# A nanobody against the helical face of a response regulator

A methionine lies on a helix of this Bacteroidota response regulator, with acidic side chains to one side and hydrophobic ones to the other. The starting nanobody sits across it. Nothing here has been assayed: structures and binding effects alike come from computation.

Target: MLKVLIVDDDNDLLEMVSLILQTHGMEVLSLNDHTDFFTALSNYKPDLVVLDIYLNDADGRELCRQLKKTEEFSGTPVLLYSAGHISPSSIEDCQANDFLQKPFNISVLLNRIHQQVPQPG

Starting binder: QVQLVESGGGLVQAGGSLRLSCAASGSNFSTLIMGWYRQAPGKQREVVATSSRSGYTMYADSVKGRFTISRDNDKNTVDLQMNNLKPEDTADYYCRADLFRRGRPIPGYWGQGTQVTVSS

Predicted structure:
């Protein structure tokens, strides 16, 4: 069962996305701020991270950069998303694996998550 | 324990409308995330529409603009108004309630379903 960590300060979006992923056979942990992000990575050990760029006192791109520089977590795919205009170079600079513009279709989110999951062979 | 009872299904002509209703009991309704799902013969169950505890809604792309989910915390109901129905909307429709605790969805509760058939 895929384990997904979602971080977004929008509680409504967290609830809806978490429910959708769960009904599609995934285990989900959600955080509504960045405070426990690295603790959650260590304890939950997610297969993939879905991470909002604009968090209250943090930038998801910086969190992604820190995650990718940490040997324990650097292999974990990170899918960033945002409602704002985000330059492609800033996504590349933080080494995120993919980016989704809000609003997004349920089917697009599911497809992008499955594209990041390592397949046997 | 939550119990969900769906109603309002039936046979309708393409282009017509139906209103489904789901009555919930056994828990504080305002703490539930409510949704409508459907399953066509030979297909996997799919999300149709959801309502967060605060009333934020999301829709499947195939029904957006045609279906409207609404909740009534006083009556403990969640309804699905289905307009401009198409034959591909034919399915069993299920109400679902979920809890959300400590950043996690808790396994949900399903209703028994109500059949919607849209004839061309």

Residues are numbered sequentially along each chain, without an antibody numbering scheme. Each mutant is built on the running best and compared with it.

## CDR3 and the strand beside the helix

The first mutant is R104V+P105Y. Binder Arg104 forms a salt bridge with target Glu27 and touches Leu29, while Pro105 meets target Ser18 and Gln22. Predicted binding after this change is much weaker. No reliable complex emerges, so the lost charge pair and the loss of proline's rigidity are only possible causes.

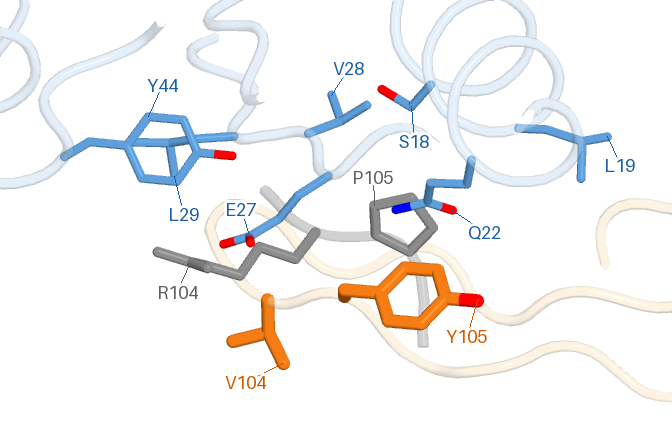
R104V+P105Y near target Ser18, Gln22, Glu27 and Leu29, with old side chains gray, new ones orange and target residues blue. Here and below, any dashes link polar atoms that lie close in one sampled model; the description keeps to bonds found in a majority of the models.

In G103L+P107A, the binder gives up Gly103, whose backbone hydrogen bonds to target Ser30, and Pro107, which has no steady contact. If these substitutions are applied, binding is expected to go up, and the mutant becomes the running best. Leu103 lies against target Asn11, Leu14, Glu15 and Ser30 through Asn32, while Ala107 stays clear. The added surface probably outweighs the loss of glycine's hydrogen bonds and the Arg104 salt bridge, though new CDR2 bonds to target Asp12 may also help.

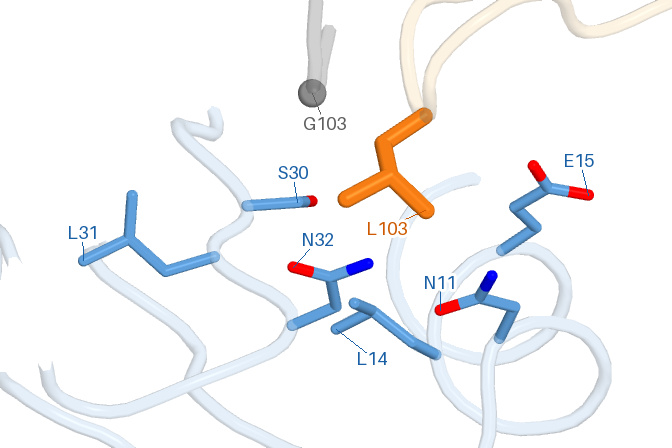
G103L beside target Asn11, Leu14, Glu15, Ser30, Leu31 and Asn32.

## CDR1 and CDR2 along the helix

I33H+S54N alters binder Ile33, which rests on target Glu15 and Leu19, and Ser54, which hydrogen bonds to target Asp12. Under this variant, the modelled interaction is disfavoured. His33 adds a hydrogen bond to Glu15, but Asn54 merely touches Asp12. A polar ring may be a poorer neighbour for Leu19, although the two substitutions cannot be separated.

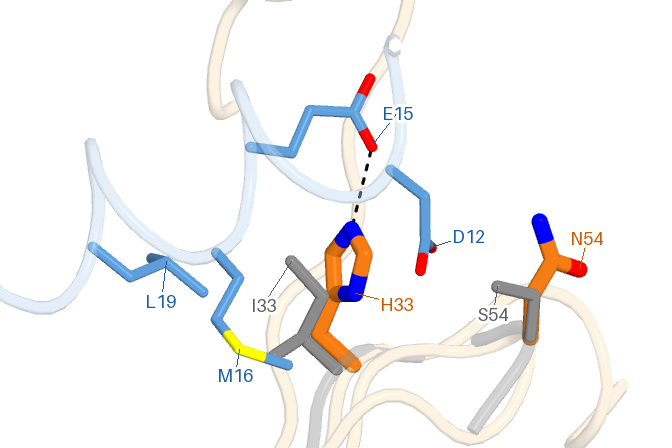
I33H+S54N with target Asp12, Glu15, Met16 and Leu19.

T50L+S54K changes that serine again, together with Thr50, which touches only target Met16. Grafting the pair onto the running best improves its predicted grip, and both substitutions are carried forward. Leu50 reaches Met16, Leu19 and Ile20, plausibly filling a hydrophobic space that threonine leaves open. Lys54 gives up the hydrogen bonds to Asp12 but keeps a positive charge nearby.

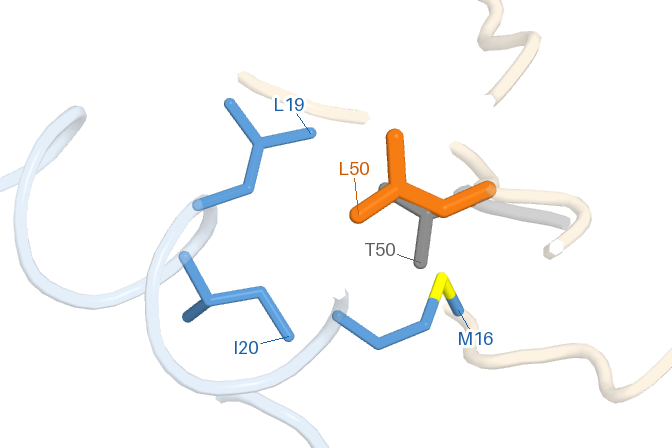
T50L against target Met16, Leu19 and Ile20.

## The hydrophobic patch and its borders

In Y59E+F100Y, the outgoing Tyr59 makes a backbone hydrogen bond with target Ile106, and Phe100 covers target Glu15 and Leu19. Relative to the running best, the pair is likely neutral for binding, and it is not retained. Tyr100 keeps those contacts and hydrogen bonds to Gln22 and the Leu19 backbone, whereas Glu59 only grazes the target. Gains and losses may cancel, or neither may matter much.

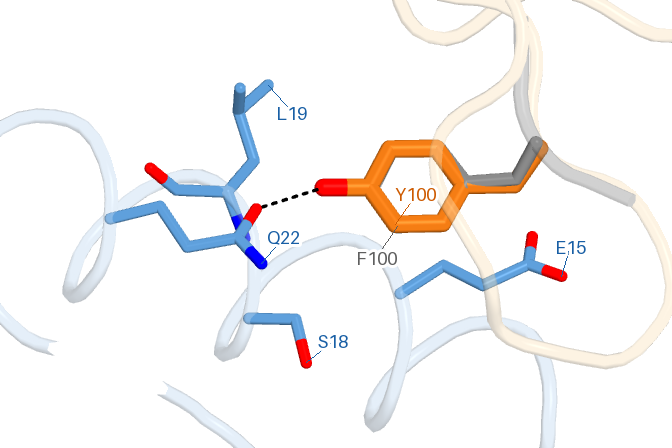
F100Y with target Glu15, Ser18, Leu19 and Gln22.

M58V+F100S replaces the same phenylalanine along with Met58, which spans target Met16, Ile20, Phe104 and Ile106. Computed binding after these substitutions is far weaker. The mutant has no dependable placement on the target, perhaps because shortening both side chains removes too much hydrophobic cover.

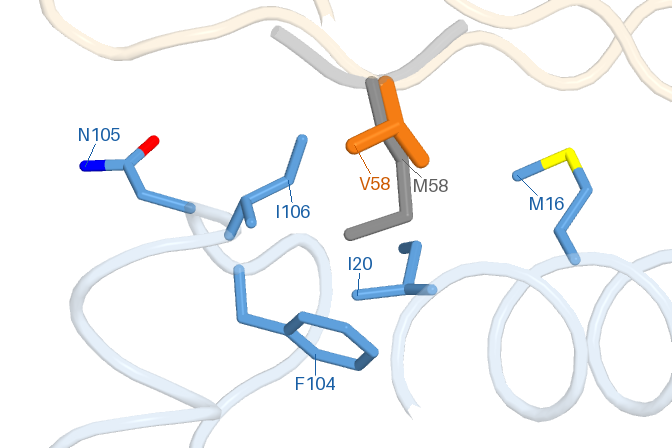
M58V near target Met16, Ile20, Phe104 and Ile106.

S52H+M58F pairs another substitution of Met58 with one of Ser52, which hydrogen bonds to target Asp12 and touches Met16. With both applied, binding is predicted to go down. His52 bonds to Glu15 instead of Asp12, and Phe58 retains Ile20 and Ile106 but loses Met16 and Phe104. A rigid ring may follow this surface less well than a flexible methionine.

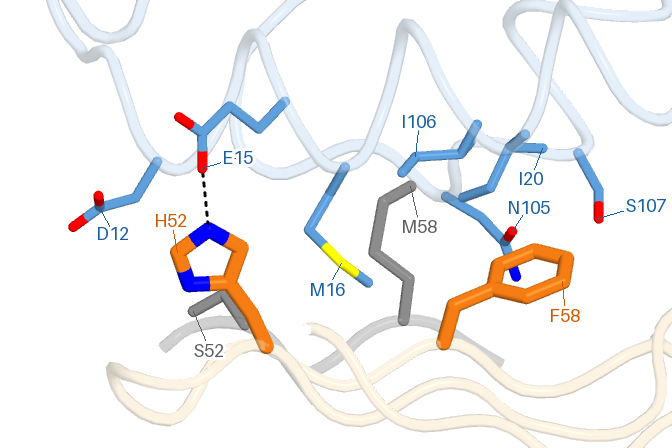
S52H+M58F with target Asp12, Glu15, Met16, Ile20 and Ile106.

K54I+D98S removes two binder charges: Lys54, beside target Asp12, and Asp98, against target Leu19. The predicted interaction is strongly disfavoured. The binding mode becomes too uncertain to read, and the earlier contacts do not explain so large a change.

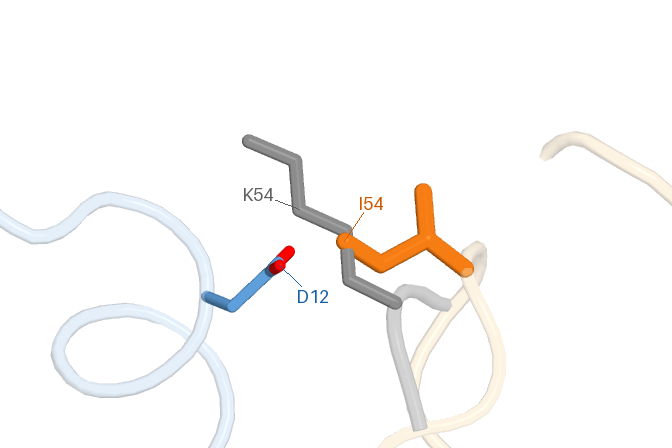
K54I beside target Asp12.

Y56H+L103R acts on Tyr56, which lies against target Leu13 and Met16, and Leu103, which contacts target Asn11, Leu14, Ser30 and Asn32. Grafting it onto the running best loosens the modelled grip. His56 hydrogen bonds to Asp10 but leaves Leu13, and Arg103 loses Ser30 without forming a salt bridge. Both replacements are more polar and may suit the nearby leucines less well.

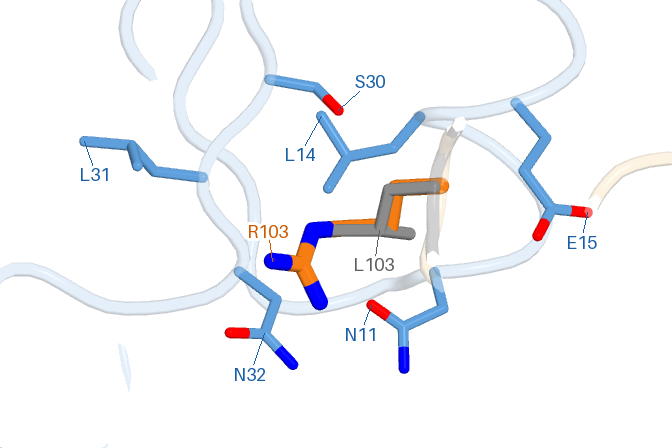
L103R among target Asn11, Leu14, Glu15, Ser30 and Asn32.

I33N+M58L returns to Ile33, over target Glu15 and Leu19, and to Met58, in the patch around target Ile20. The pair is likely very detrimental to binding. No trustworthy complex results. Asparagine may cover Leu19 poorly, and branched leucine may lack methionine's reach, but neither is tested alone.

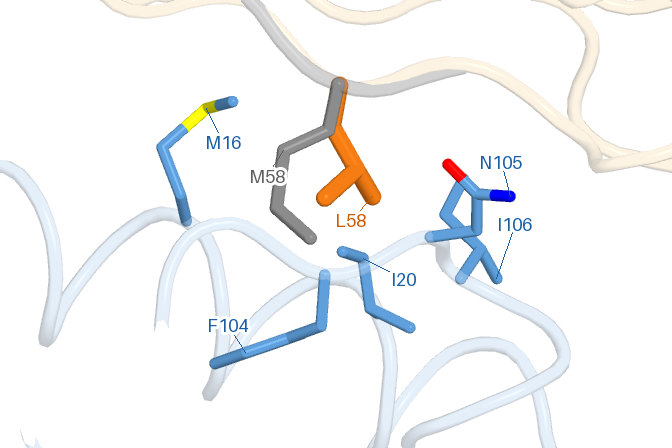
M58L, laid onto the earlier design's pose, near target Met16, Ile20, Phe104 and Ile106.

## From the acidic end to the middle of the helix

In R53K+P105L, the original Arg53 forms a salt bridge with target Glu15 and a backbone hydrogen bond to Asp12, while Pro105 touches target Gln22. Predicted binding after the exchange is stronger, making this the running best. Lys53 preserves both of arginine's interactions, and Leu105 reaches Leu19 as well as Gln22. Binder Ile33 also gains Met16, and Phe100 regains Ser18. Fuller coverage of the helix is a plausible explanation.

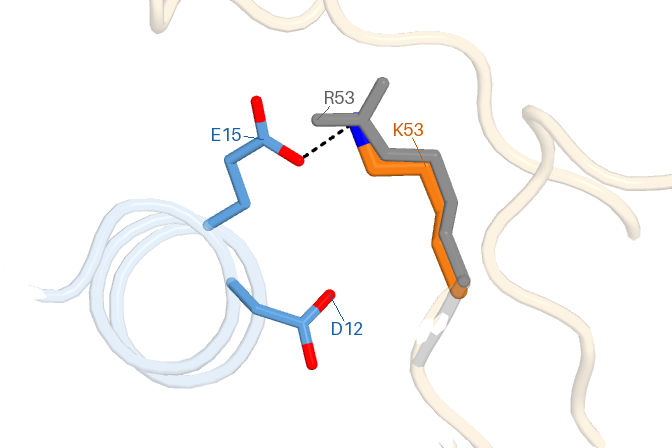
R53K with target Asp12 and Glu15.

Y56W+L103S replaces Tyr56, now hydrogen bonded to target Asp10 and touching Asp12 and Leu13, and Leu103, still beside target Leu14. If it is applied, computed binding goes down. Trp56 keeps the hydrogen bond and extends to target Met16 and Lys102, but Ser103 scarcely reaches its neighbours, and binder Leu50 loses Leu19. The extra aromatic surface apparently fails to make up for these losses.

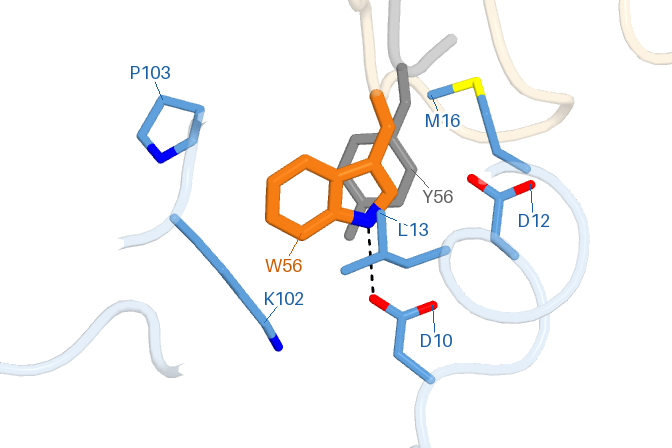
Y56W with target Asp10, Asp12, Leu13, Met16 and Lys102.

S52Q+K54A changes two residues that hydrogen bond to target Asp12, Ser52 and Lys54, the latter through its backbone. Under this variant, the interaction is predicted to be disfavoured. Gln52 bonds to Glu15 and the Asp12 backbone, but positions 53 and 54 lose their backbone bonds to Asp12. The longer side chain may displace the loop, and alanine removes a complementary charge.

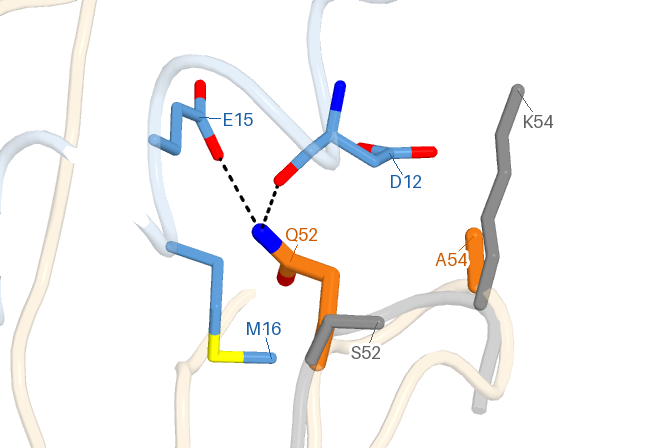
S52Q+K54A beside target Asp12, Glu15 and Met16.

Y59M+D98R alters Tyr59, now only brushing target Asn105 and Ile106, and Asp98, against target Leu19. Grafting it onto the running best greatly loosens the predicted grip. Both new residues keep the old contacts, yet binder Leu50 loses Leu19, Phe100 loses Ser18 and Leu105 loses Gln22. Since position 59 is peripheral, disruption by the larger, oppositely charged Arg98 seems the likelier cause.

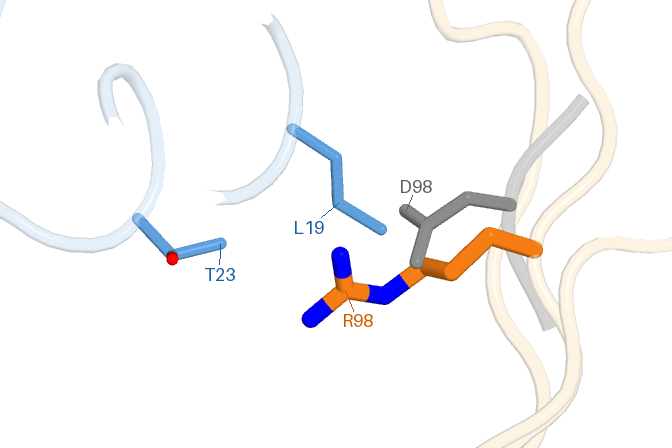
D98R near target Leu19 and Thr23.

L50W+K54H replaces Leu50, seated on target Met16, Leu19 and Ile20, and Lys54, next to target Asp12. Relative to the running best, it is likely highly detrimental to binding. Trp50 adds Thr23 and Ile106, and His54 hydrogen bonds to Asp12, but binder Val47 loses Ile106 and Lys53 loses its bond to Asp12. The bulky indole may wedge the surfaces apart, and the lost charge may contribute.

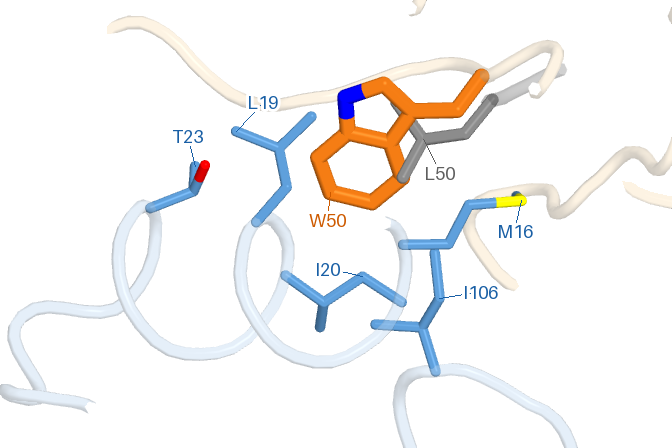
L50W against target Met16, Leu19, Ile20, Thr23 and Ile106.

## What the target wants

The best design overall carries T50L+R53K+S54K+G103L+P105L+P107A. It is predicted to bind far better than the starting nanobody, with a confidently modelled interface.

Final binder: QVQLVESGGGLVQAGGSLRLSCAASGSNFSTLIMGWYRQAPGKQREVVALSSKKGYTMYADSVKGRFTISRDNDKNTVDLQMNNLKPEDTADYYCRADLFRRLRLIAGYWGQGTQVTVSS

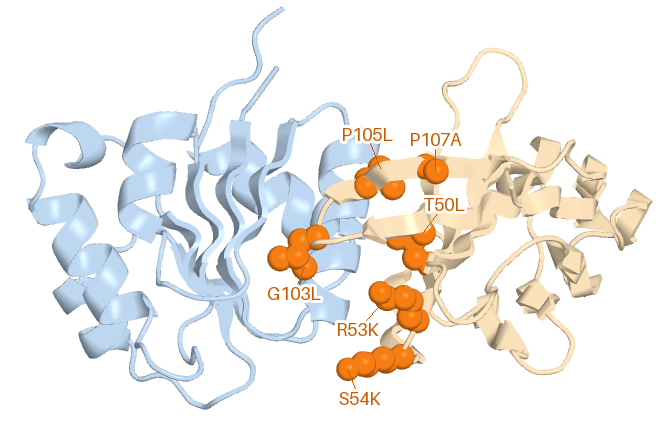
The final complex, with the target pale blue, the binder pale orange and side chains that differ from the start as orange spheres.

The predictions favour moderately sized hydrophobic side chains over target Met16, Leu19 and Ile20: binder Ile33, Leu50, Met58 and Leu105, with an aromatic ring at 100. Leu103 extends that cover toward target Leu14. At the acidic end, around target Asp10, Asp12 and Glu15, they favour a small hydrogen bond donor at 52, positive charges at 53 and 54, and tyrosine at 56.

Because the substitutions come in pairs, individual preferences remain inferences. The predictions argue against polar residues at 33 and 103, serine at 100, greater bulk at 50 or 52, and replacing Met58 or Asp98. Extra contacts at one position appear to be a poor bargain when neighbouring residues lose theirs.